Target, a bacterial DUF5615 domain-containing protein: MPRTIRFHLDENCSKSICEGLRRRGVDVSTTPEAGLAGSGDEQQLAHCLANGRVLFTQDRDFLRLDAQGVPHAGVVYCVKDTKSVGELIQCLVLIWEIYEPADLAGRVEYP

Starting minibinder, 75 residues: PPPPPPEARARTRRIFRRAAARLAQEAGPEKAAAFIQALRQVFDDDDDDDDKEEDELDLPKMLRYFFRLYREIIA

The site lies toward the target's C-terminus, where hydrophobic L94, I95 and I98 sit on a helix, with charged residues such as E97 and D103 and the terminal Y110 and P111 nearby. The binder faces it with helices 1 and 3. Every structure and effect below is computed, and none has been confirmed by experiment.

Each round is compared with the parent, the best design so far. From here on, residues belong to the binder unless marked as the target's.

Problem. What does R11M+R22G, both in helix 1, do to the starting design?

Solution. It is expected to reduce affinity, so the parent stays. R11 forms a salt bridge with target D103, and R22 another with target E97. Neither replacement is charged, and glycine also tends to weaken helices. Either loss could matter, but the variant cannot be placed reliably on the target.

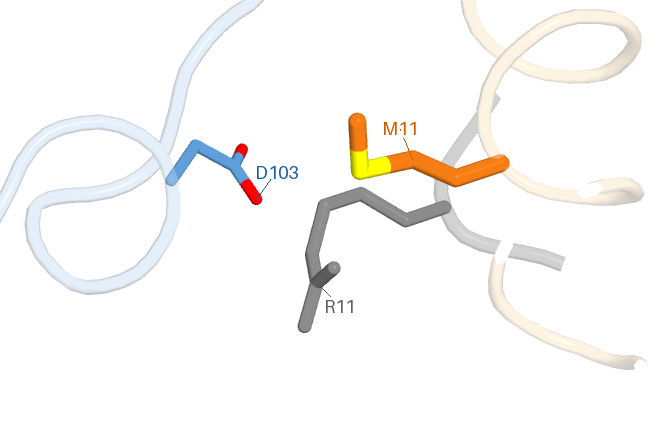
R11M near target D103, overlaid on the parent's pose, with the old side chain gray, the new one orange and target residues blue. Here and below, any dashes link polar atoms that lie close in one sampled model; the description keeps to bonds found in a majority of the models.

Problem. How does R64Y+F67M fare in helix 3?

Solution. Predicted affinity falls, and the pair is dropped. R64 rests against target Y110, while F67 covers target L94, I95 and P111. Flexible methionine may fill that hydrophobic patch less well than a ring, though the new pose is uncertain and R64Y could contribute.

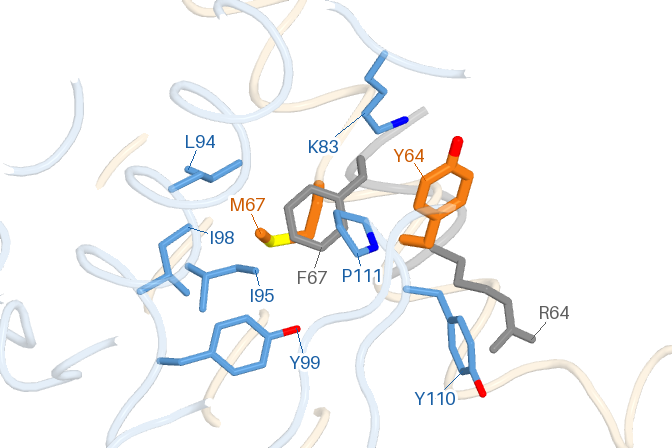
R64Y+F67M with target L94, I95, Y110 and P111.

Problem. What follows from F66S+I74V, also in helix 3?

Solution. Expected affinity is about the same, and the parent is retained. F66 lies against target L94 and I98, and I74 only grazes target Q90. Trading a large ring for a small polar group might seem costly, so the result hints that F66 is not essential here, though the variant's placement is doubtful.

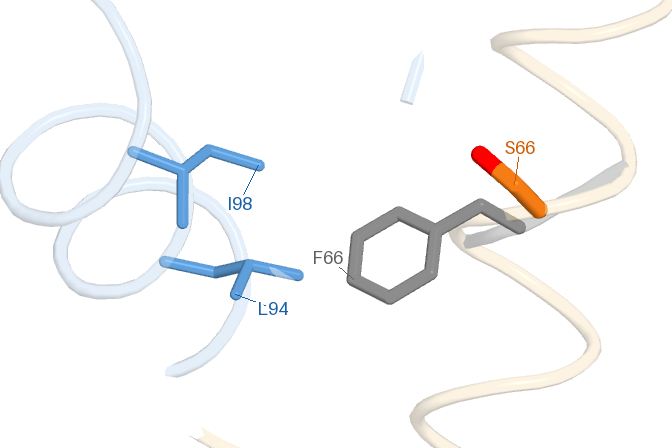
F66S beside target L94 and I98.

Problem. What happens with R11H+R71H, one substitution in each contacting helix?

Solution. Little change in affinity is predicted, and neither is kept. Mostly neutral histidine would give up R11's salt bridge to target D103, but also ease the repulsion between R71 and target K83. The effects may cancel, although no dependable pose confirms this.

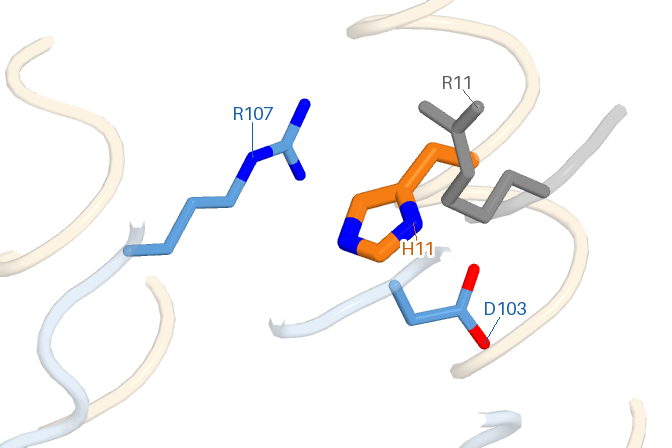
R11H with target D103 and R107.

Problem. What is the effect of F66S+F67A in helix 3?

Solution. The pair is expected to reduce affinity and is discarded. It strips away both rings that cover target L94, leaving the binding geometry unresolved. Since F66S was tolerated alongside I74V, suspicion falls on F67A, whose methyl group could hardly span target L94, I95 and P111.

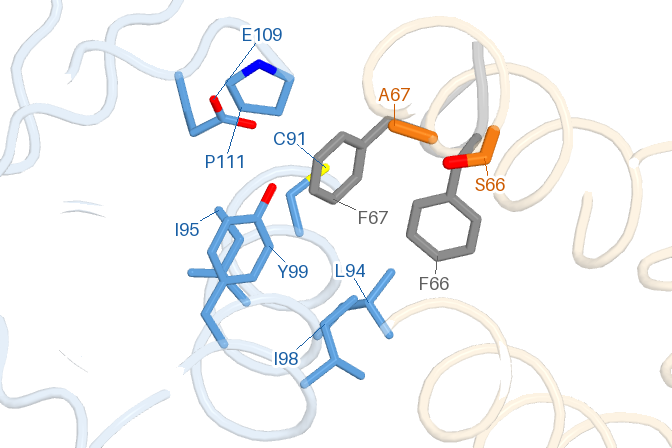
F66S+F67A overlaid on the parent's pose, with target L94, I95, I98 and P111.

Problem. How does helix 1 take R11N+R22Q?

Solution. A reduction in affinity is expected, so the parent stands. Amides can form hydrogen bonds but lack the charge that pairs the arginines with target D103 and E97. The model settles on no clear pose, and the two losses cannot be separated.

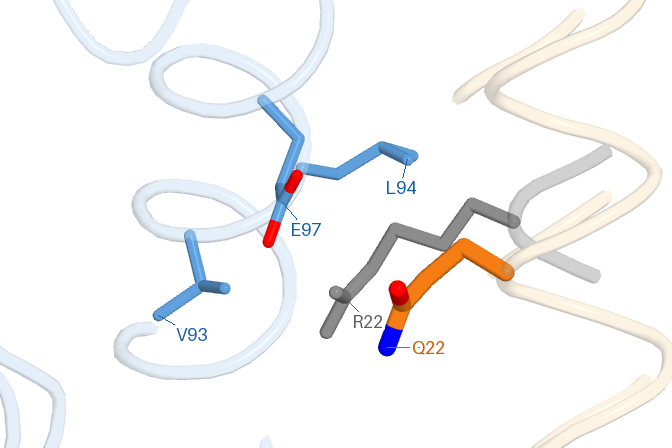
R22Q near target V93, L94 and E97.

Problem. What comes of R22F in helix 1 with R64K in helix 3, written R22F+R64K?

Solution. Predicted affinity holds roughly level, and the parent remains. F22 exchanges the salt bridge to target E97 for packing against that residue and target L94. K64 only brushes target Y110, while L59 gains contact with target Y99, and L63 with target I95 and E109. New packing plausibly offsets the losses.

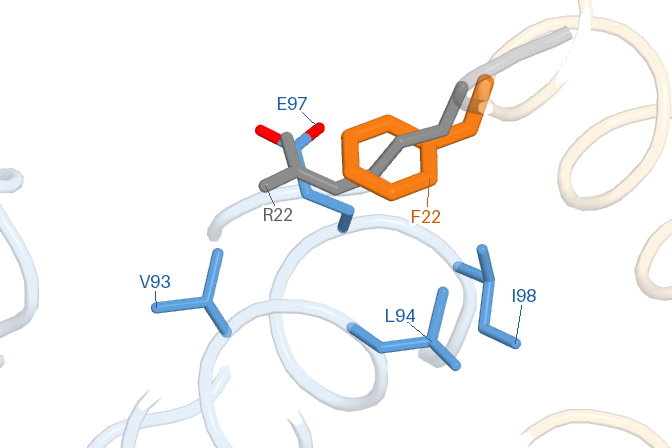
R22F with target L94, E97 and I98.

Problem. What does A8D+R64Q do across helices 1 and 3?

Solution. It is expected to enhance affinity and becomes the parent. A8 has no lasting contact, whereas D8 forms a salt bridge with target R107. Q64 stays against target Y110 and adds a hydrogen bond to its backbone. Either new polar link could explain the gain.

The surroundings shift too. F67 reaches target E109, I15 and F66 lose their packing against target I98, and R71 trades packing on target K83 for target C91.

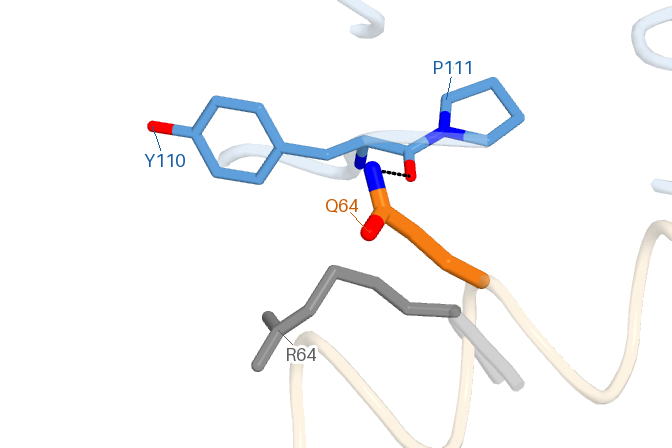
R64Q beside target Y110 and P111.

Problem. How does the new parent respond to F66D+Y70M in helix 3?

Solution. Expected affinity drops sharply, and the pair is rejected. Both rings lie against target L94. Aspartate would bring a charge to this nonpolar surface, probably a harsher change than serine, while methionine removes the second ring. With the pose undetermined, neither can be singled out.

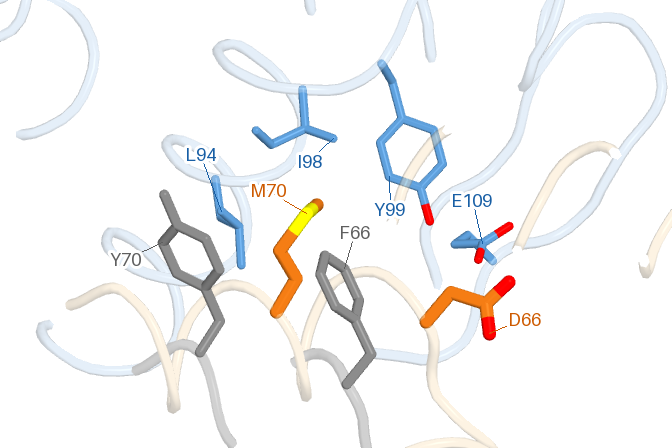
F66D+Y70M overlaid on the parent's pose, with target L94 and I98.

Problem. What results from A19S+F67L, in helices 1 and 3?

Solution. A large reduction in affinity is predicted, so neither carries forward. A19 lightly touches target I98, while F67 now spans target L94, I95, Y99, E109 and P111. Leucine may be too small for this patch, consistent with the methionine and alanine rounds. However, the variant has no trustworthy pose, and polar serine may also cost something.

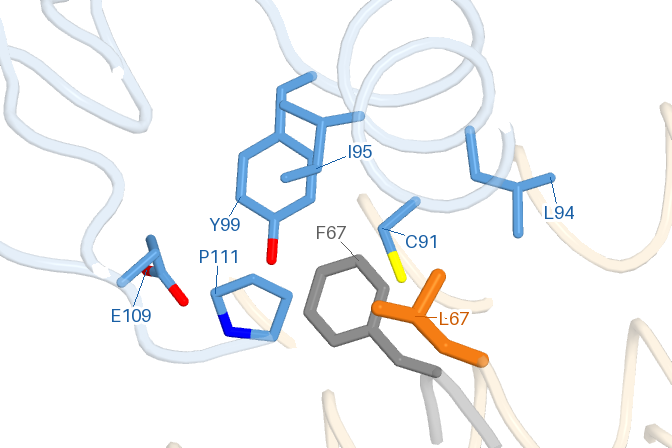
F67L among target L94, I95, Y99, E109 and P111.

Problem. What does R11Y+A19I do in helix 1?

Solution. It is expected to reduce affinity greatly and is set aside. In this parent, R11 hydrogen-bonds to the backbone of target D103, lies against target D103 and R107, and forms a salt bridge with target E109. Tyrosine cannot supply that charge, and isoleucine may crowd target I98. Both are inferences, as the new arrangement is unclear.

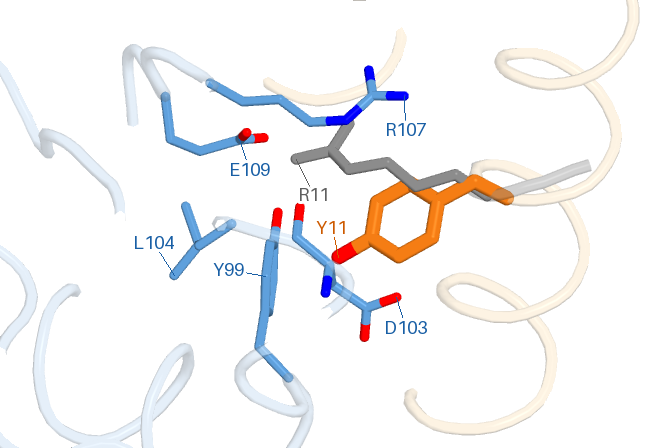
R11Y overlaid on the parent's pose, with target D103, R107 and E109.

Problem. What is the effect of Y70H alone, in helix 3?

Solution. Predicted affinity declines, and Y70 stays. Here the cost belongs to a single substitution. Tyrosine leans on target L94, and histidine's smaller, more polar ring probably covers it less well, although the variant's own contacts are uncertain.

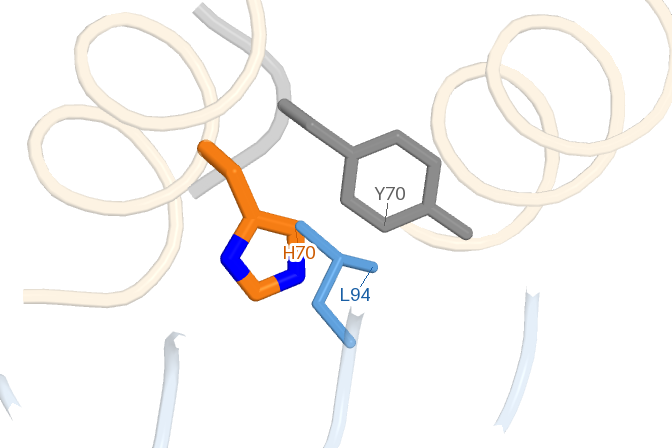
Y70H beside target L94.

Problem. How does R11L+R18H fare in helix 1?

Solution. A steep loss of affinity is expected, leaving the parent unchanged. Leucine cannot make R11's polar links. R18 touches target P2 and E100, hydrogen-bonds to the backbone of target I98 and pairs with target D103, a reach that histidine probably lacks. No reliable pose shows which loss dominates.

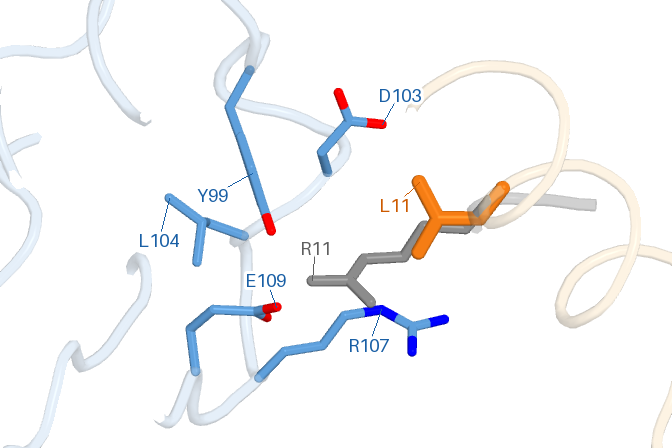
R11L overlaid on the parent's pose, with target D103, R107 and E109.

Problem. What does R11M do on its own?

Solution. It is expected to reduce affinity sharply and is not adopted. Methionine offers a long side chain but neither the salt bridge to target E109 nor the hydrogen bond to the backbone of target D103. Although the variant's pose is unresolved, this parent appears to depend on those links.

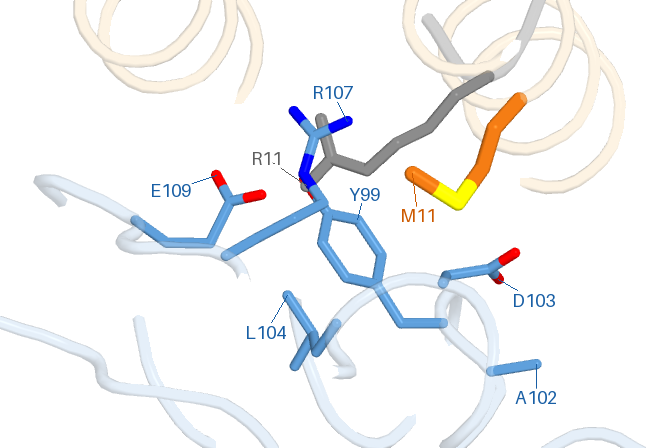
R11M with target D103, R107 and E109.

Problem. What happens with P60I+L63R in helix 3?

Solution. The pair is expected to enhance affinity greatly and becomes the parent. P60 makes no stable contact, but I60 settles against target Y110. L63 only skims target Y99 and E109, whereas R63 lies along target E109 and forms a salt bridge with it. Both changes suit their neighbours, so neither gets sole credit.

Elsewhere, P1 meets target P71 and P4 meets target G106 and R107. D8 loses its salt bridge, and R11 its packing against target D103.

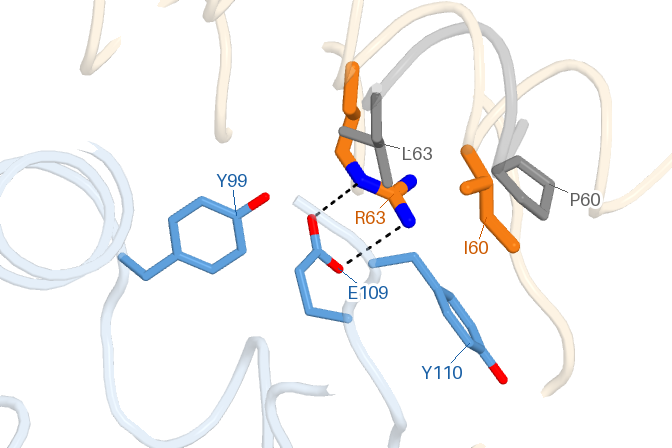
P60I+L63R with target Y99, E109 and Y110.

Problem. What follows from R22E+Q64I, in helices 1 and 3?

Solution. Expected affinity goes down, and the parent is kept. R22 pairs with target E97, despite sitting near the like charge of target R3. E22 instead contacts target M1 and hydrogen-bonds to its backbone. I64 loses the hydrogen bond to the backbone of target Y110 and finds no regular partner. These losses, with those of the P1 and P4 contacts, seem to outweigh new packing by F16 on target I98 and R71 on target L94.

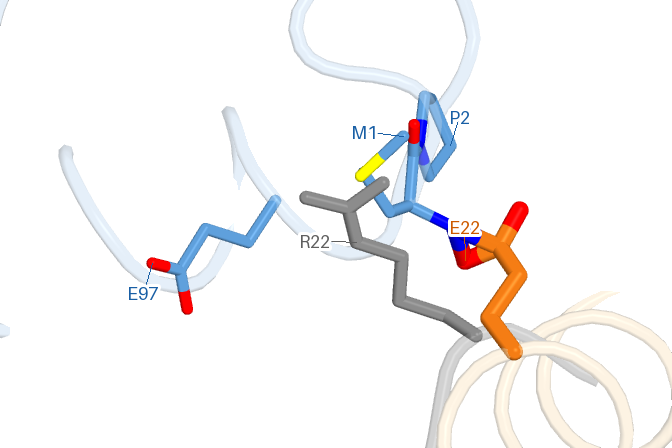
R22E with target M1, P2 and E97, the parent overlaid on the new pose.

Problem. What does R11M do in the current parent?

Solution. This time it is expected to enhance affinity, and it is kept. M11 gives up the salt bridge to target E109 and the hydrogen bond to the backbone of target D103, but nestles against target D103 and R107. D8 regains its bridge to target R107, I15 packs against target I98 and Q64 against target Y110, while the P1 and P4 contacts disappear.

The reversal probably reflects the changed background. With R63 also pairing with target E109, R11 may be dispensable, and removing it relieves repulsion from target R107.

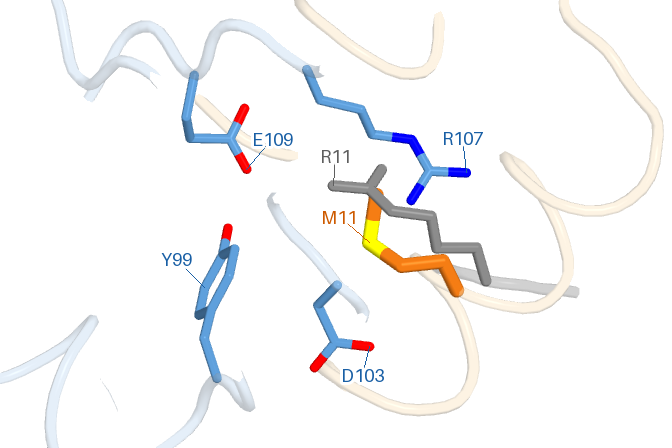
R11M with target Y99, D103, R107 and E109.

The best design carries A8D+R11M+P60I+L63R+R64Q. It has a confidently modelled interface and is expected to bind far more tightly than the start.

Final sequence: PPPPPPEDRAMTRRIFRRAAARLAQEAGPEKAAAFIQALRQVFDDDDDDDDKEEDELDLIKMRQYFFRLYREIIA

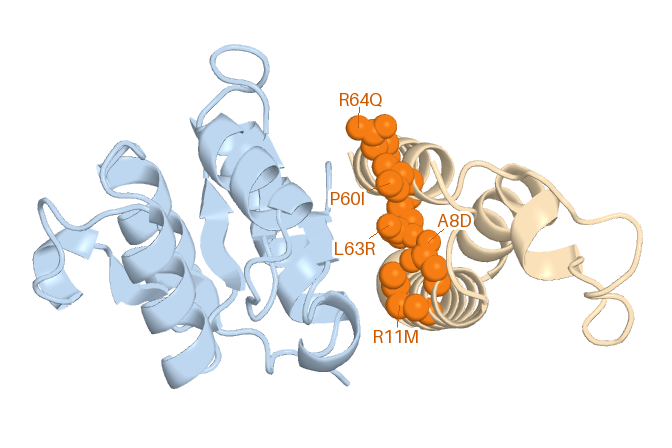
The final complex, with the target pale blue, the binder pale orange and side chains that differ from the start as orange spheres.

The predictions favor aromatic cover for the target's hydrophobic patch. F67 spans target L94, I95, Y99, E109 and P111, with Y70 and F66 against target L94, while I15 and A19 meet target I98. Beside target Y110, they favor a hydrophobic residue at 60 together with a backbone hydrogen-bond partner at 64.

Around this core, the favored design matches charges: D8 with target R107, R63 with target E109, R14 with target D103, R18 with target E100 and D103, and R22 with target E97. Position 11 depends on context, preferring arginine when that supplies the bridge to target E109 and methionine once I60 and R63 are present.

The predictions argue against histidine at 70 and against leaving target E109 without its positive partner. Less firmly, since these changes came in pairs, they discourage smaller or nonaromatic residues at 67, an acid at 66 or 22, and losing the arginine at 18.